# Varying a minibinder against L-threonylcarbamoyladenylate synthase

The starting design is a 69-residue minibinder made of helices and strands, and the prediction cannot place it on its target with confidence. That target is L-threonylcarbamoyladenylate synthase from candidate-phyla bacteria, possibly just one domain of it.

Target sequence: MTLKLSNKNIDSVVKIAERAVKEGEIIVAPTDTVYGLLADATNKEAVERVFQIKKRRKNKAISVLVKDLKMAKQLAVIDKKTEGVLKELWPGAMTAVLKRKTQSSKFKTKTQNLKVYGIAKKTIALRIPDHKFVKKLLEKTDKPLTGTSANISGEPSPAHIKEIISQLKDKEYFPDLIIDVGRPKKNLPSTVVDLTKAKPKILRKGSKIPKL

Starting design: QPPYRDDDIQFVIKKEEYNDEVRRFLRRRATRFYAQEHPDGKEYKIYIADEDGDVLYDLMQLLLEQARR

All structures and outcomes here are computed, and none has been checked by experiment. Each step makes one edit to the parent, meaning the best design so far, and the edit is kept only if it improves on that parent.

1. D54L lowers computed binding. Leucine replaces a negative charge in the binder's second helix, but neither design has a reliable placement, so contacts cannot explain the drop.

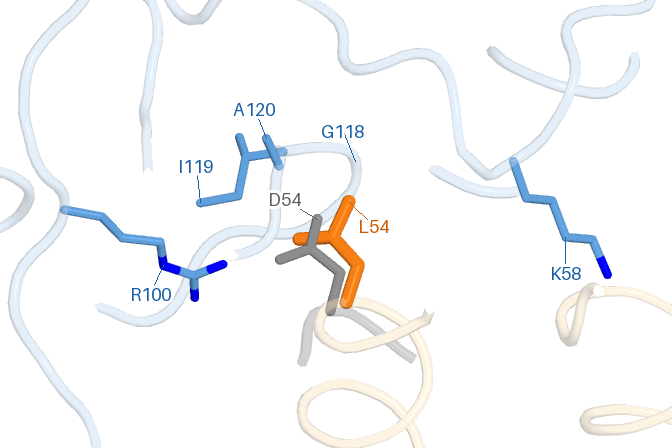
D54L, with the old binder laid onto the new pose: old side chain gray, new one orange, and target Lys58, Arg100, Gly118, Ile119 and Ala120 blue. Dashes in these pictures mark polar contacts in a single prediction; some don't hold up in repeat predictions, and the text doesn't count them.

2. L63Y is expected to reduce affinity. It puts a larger, aromatic side chain farther along the same helix. The binder's position remains uncertain, and so does the cause.

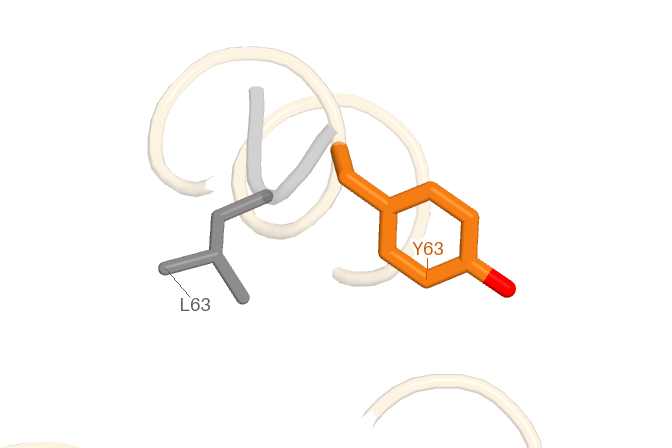
L63Y, with the old binder overlaid on the new pose and no target residue near enough to draw.

3. D54E is predicted to be damaging. Glutamate keeps the charge and lengthens the side chain by one carbon, but there is still no trustworthy interface to interpret.

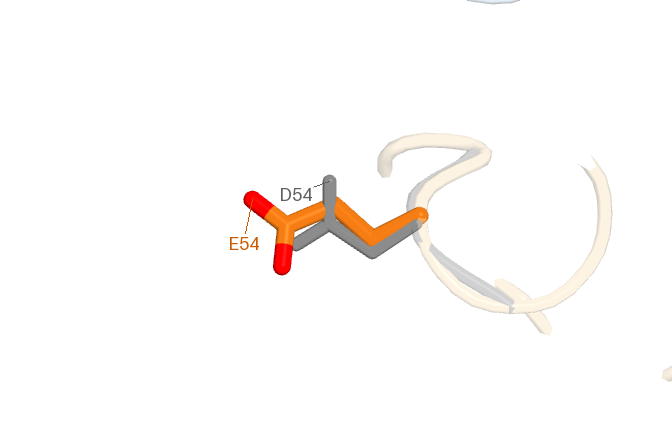
D54E, with the old binder superimposed on the new pose and no target residue in range.

4. With G53T, computed binding goes up sharply. The binder now docks in a defined way, with Thr53 of its second helix resting against Ser12, Lys15 and Ile16 on a target helix. Glycine has no side chain and makes helices flexible, so threonine probably both fills a gap and steadies this segment. This design becomes the parent.

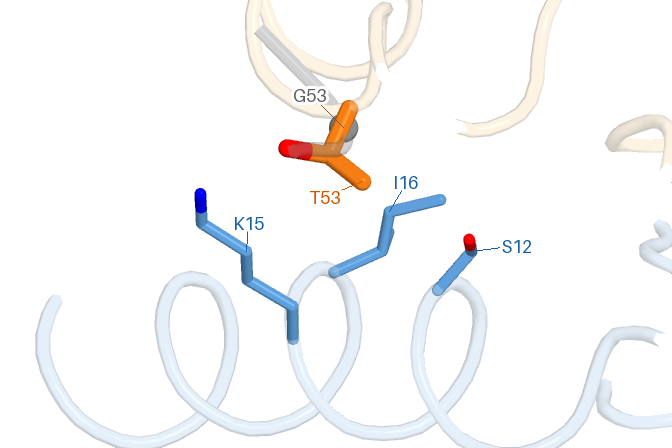
G53T beside target Ser12, Lys15 and Ile16.

5. Y57N is predicted to be severely damaging. Tyr57, a turn along from Thr53, lies across target Arg19, Ala20, Glu23 and Glu25 and hydrogen-bonds to Glu25. Asparagine reaches only Arg19, with which it forms a hydrogen bond. Binder Asp54 and Asp58 also lose their salt bridges to Arg19, and binder Gln61 its hydrogen bond to Glu25, suggesting that the ring organizes the polar contacts around it.

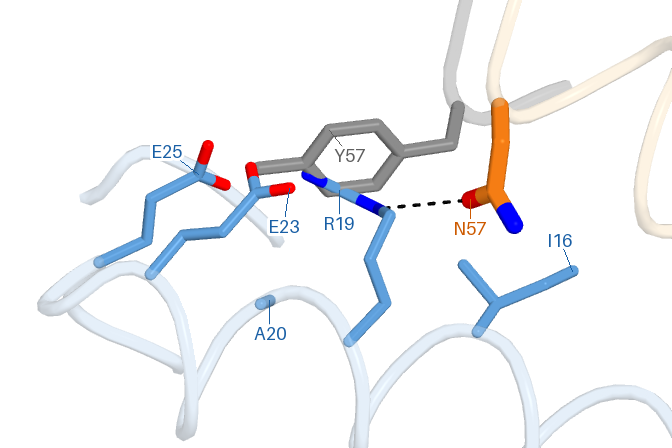
Y57N with target Ile16, Arg19, Ala20, Glu23 and Glu25.

6. L59F sends computed binding far down. Leu59 in the binder's second helix touches target Met1, whereas the phenylalanine variant has no dependable placement. Both side chains are hydrophobic, so the ring's size or shape is the likely problem.

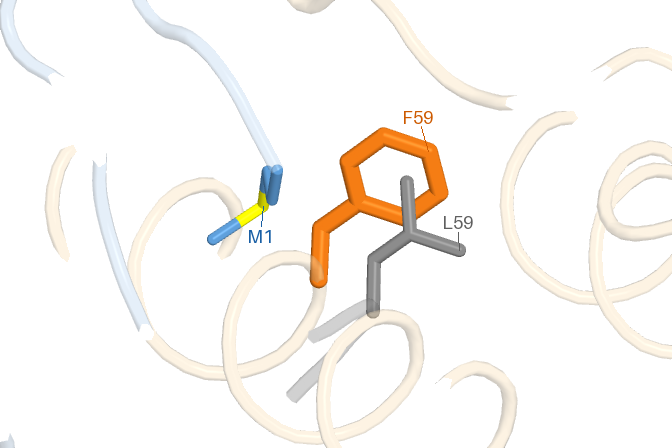
L59F next to target Met1.

7. Y57Q is expected to reduce affinity greatly. Although longer than asparagine, glutamine likewise touches and hydrogen-bonds to target Arg19 alone, and the same neighboring links to target Arg19 and Glu25 disappear. An amide seems unable to replace tyrosine's broad ring and distant hydroxyl.

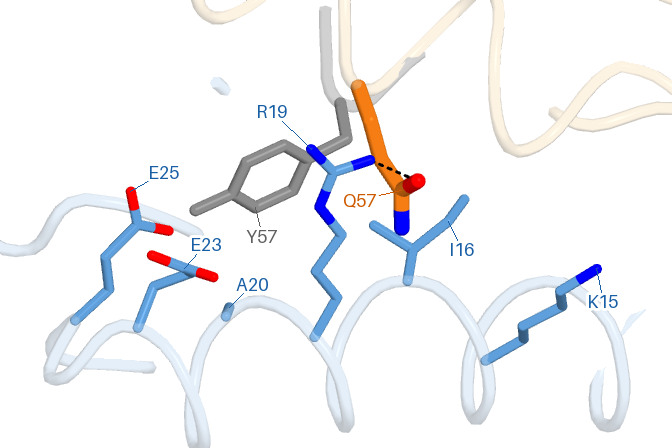
Y57Q with target Lys15, Ile16, Arg19, Ala20, Glu23 and Glu25.

8. Computed binding goes down with D54N. Binder Asp54 forms a salt bridge with target Arg19, which becomes a hydrogen bond with neutral asparagine. Binder Tyr57 and Gln61 also lose hold of target Glu25. Because the side chain hardly changes shape, the result points to the value of its charge.

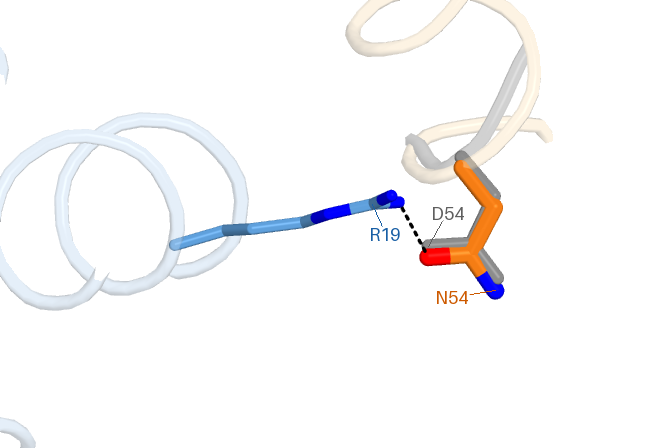
D54N beside target Arg19.

9. D50A is predicted to be advantageous. This binder loop residue hydrogen-bonds to target Ser12 through its backbone both before and after, so the contacts do not explain the gain. One possibility is that alanine avoids the cost of drawing an unpaired charge partly out of water. Ala50 joins Thr53 in the parent.

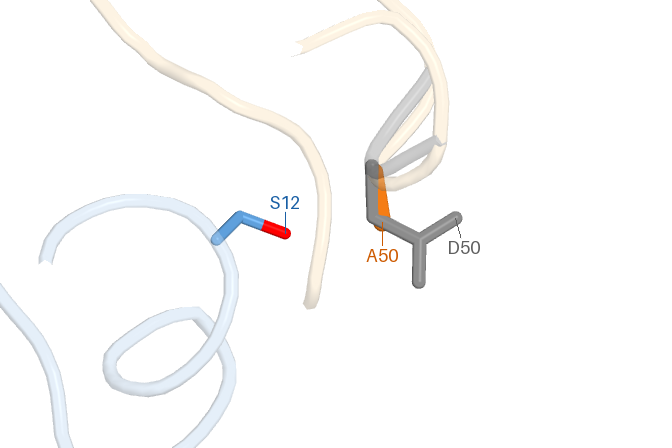
D50A near target Ser12.

10. L59R causes a steep fall in computed binding. Arginine puts a long, charged side chain where leucine met target Met1, and the docking becomes uncertain. Together with the phenylalanine result, this suggests a spot suited to a moderately sized aliphatic group.

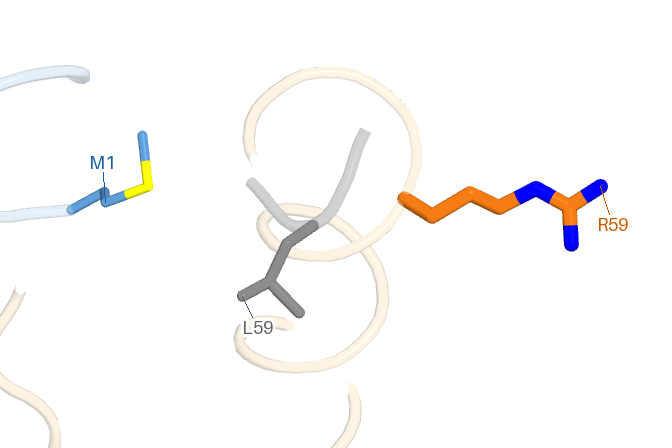
L59R next to target Met1.

11. L56P is predicted to be tolerated, with no clear change. Leu56 in the binder's second helix contacts target Met1, Leu3 and Ile16, while proline keeps only Ile16. Binder Thr53 and Met60 lose contact with target Ile16 and Leu177 respectively, and binder Gln10 gains packing against target Lys4. Proline usually disturbs helices, and these contacts do not readily explain why it costs so little. The parent keeps Leu56.

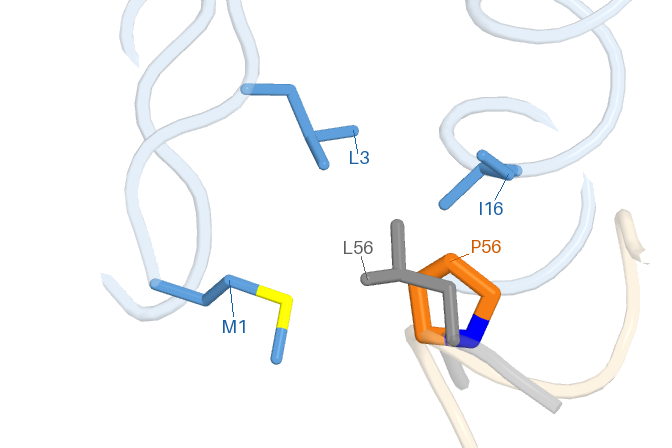
L56P with target Met1, Leu3 and Ile16.

12. T53F is expected to reduce affinity drastically. Threonine fits against target Ser12, Lys15 and Ile16, but with phenylalanine the binder can no longer be placed reliably. Since glycine also fares poorly, the site appears to need a side chain yet have room for only a small one.

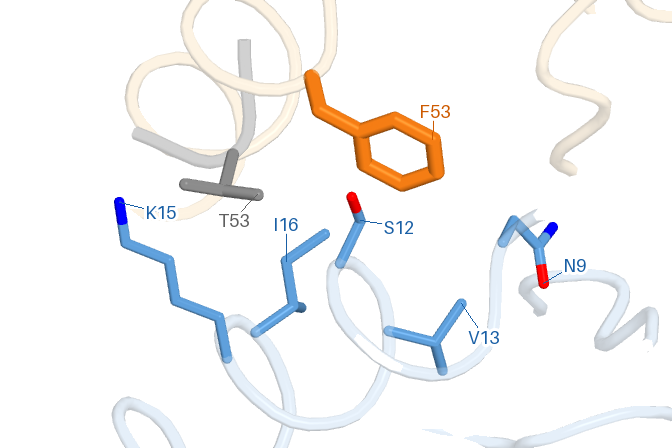
T53F with target Asn9, Ser12, Val13, Lys15 and Ile16.

13. F11A raises computed binding. Phe11 in the binder's first strand lies against target Met1 and Leu3, and alanine retains only Met1. Nearby, binder Ile9 shifts from target Ile16 to Leu3, Asn9 and Val13. Binder Asp8 loses a backbone hydrogen bond to target Asn9, and binder Leu56 parts from Met1. Removing the ring may let the strand settle more comfortably despite these losses. Ala11 is carried forward.

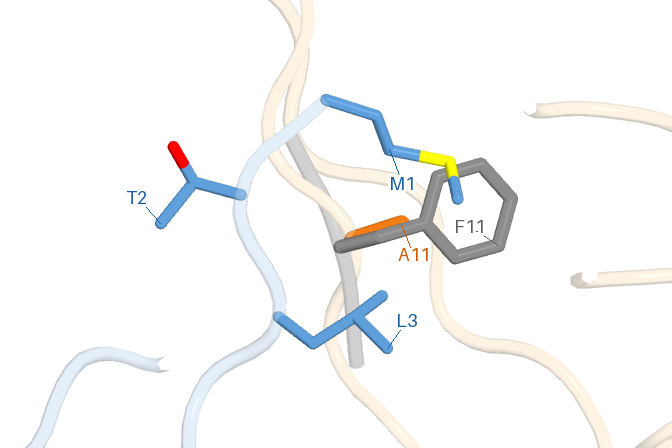
F11A beside target Met1, Thr2 and Leu3.

14. M60W is predicted to be damaging. Met60 in the binder's second helix touches target Met1 and Leu177. Tryptophan keeps both, adds Ala20, Glu25 and Asp176, and hydrogen-bonds to the Asp176 backbone. However, contacts around the binder's first strand rearrange, and binder Asp6 loses its salt bridge to target Lys8. The bulky ring may gain local contact at the expense of the overall fit.

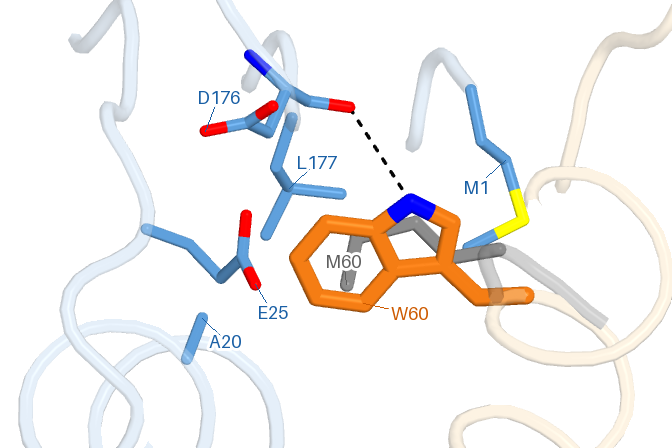
M60W among target Met1, Ala20, Glu25, Asp176 and Leu177.

15. K45T leaves computed binding about level. Lys45 in the binder's third strand has no lasting contact with the target, and threonine only grazes target Lys4. Binder Ile9 moves back to target Ile16, binder Asp8 regains its bond to target Asn9, and binder Val12 meets Lys4, with no net benefit. Lys45 stays.

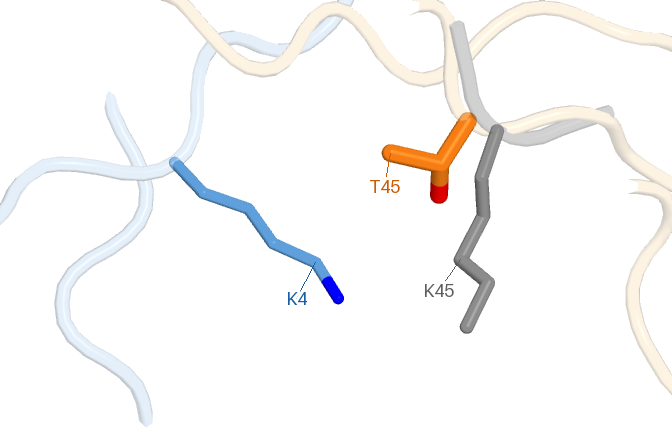
K45T near target Lys4.

16. I46V is predicted to be tolerated, without improving on the parent. Neither side chain at this third-strand position consistently reaches the target, which probably explains why trimming a carbon matters little. The edit is not kept.

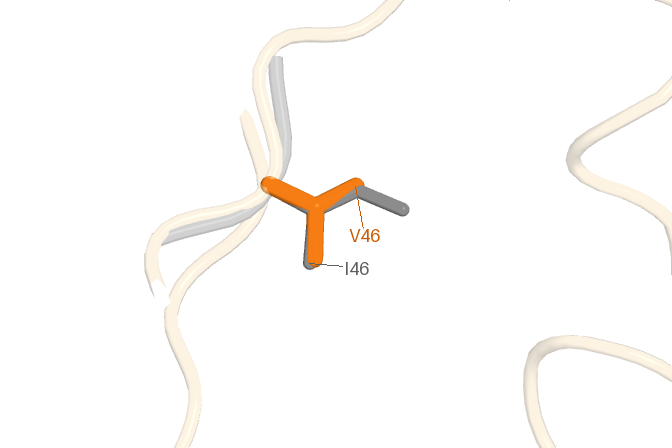
I46V, with no target residue close enough to show.

17. D54W is expected to reduce affinity. Tryptophan leans against target Arg19 in place of the aspartate's salt bridge, and binder Asp58 loses its own bridge to that arginine. Aromatic packing seems a poor substitute for charge pairing here.

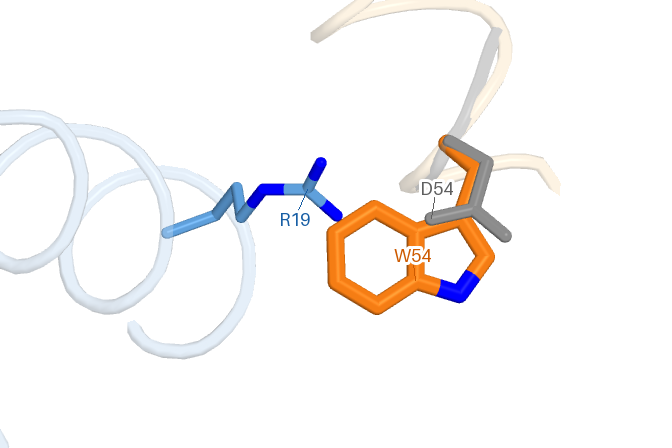
D54W beside target Arg19.

The best design overall carries F11A + D50A + G53T. It has a confidently modelled interface and is predicted to bind far better than the start.

Final design: QPPYRDDDIQAVIKKEEYNDEVRRFLRRRATRFYAQEHPDGKEYKIYIAAEDTDVLYDLMQLLLEQARR

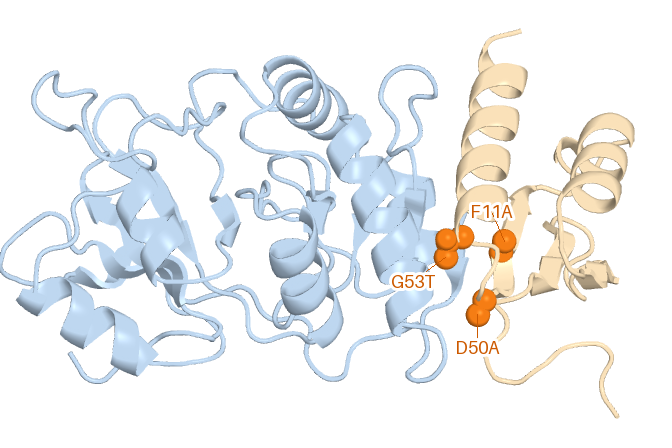
The whole final complex, with the target pale blue, the binder pale orange and the side chains that differ from the start as orange spheres.

The predictions favor a binder that lays a helix against the target helix running from Ser12 to Glu23. Binder position 53 does best with a small side chain, threonine far surpassing both glycine and phenylalanine. Position 57 favors tyrosine, which spans target Arg19, Ala20 and Glu25. Around it, binder Asp54 and Asp58 pair with Arg19, and binder Gln61 hydrogen-bonds to Glu25. Aspartate beats every alternative tried at 54, so length may matter as well as charge, although glutamate was tested only in a design without a settled placement.

Target Met1 is a hydrophobic focus, met by binder Ala11, Ile13, Leu59, Met60 and Leu63, and here the predictions favor small or medium nonpolar side chains. Alongside, binder Gln10 and Val12 pair backbone to backbone with target Lys4 and Thr2, binder Ile9 covers target Leu3 and Val13, and binder Asp6 forms a salt bridge with target Lys8. At binder position 50, where the backbone makes the contact, alanine is preferred to aspartate.

The models argue against bulky aromatics at binder positions 11, 53, 54, 59 and 60, arginine at 59, amides at 57, and loss of the charge at 54. On this surface, predicted affinity appears to depend more on a side chain's fit with its neighbors than on how much of the target it touches.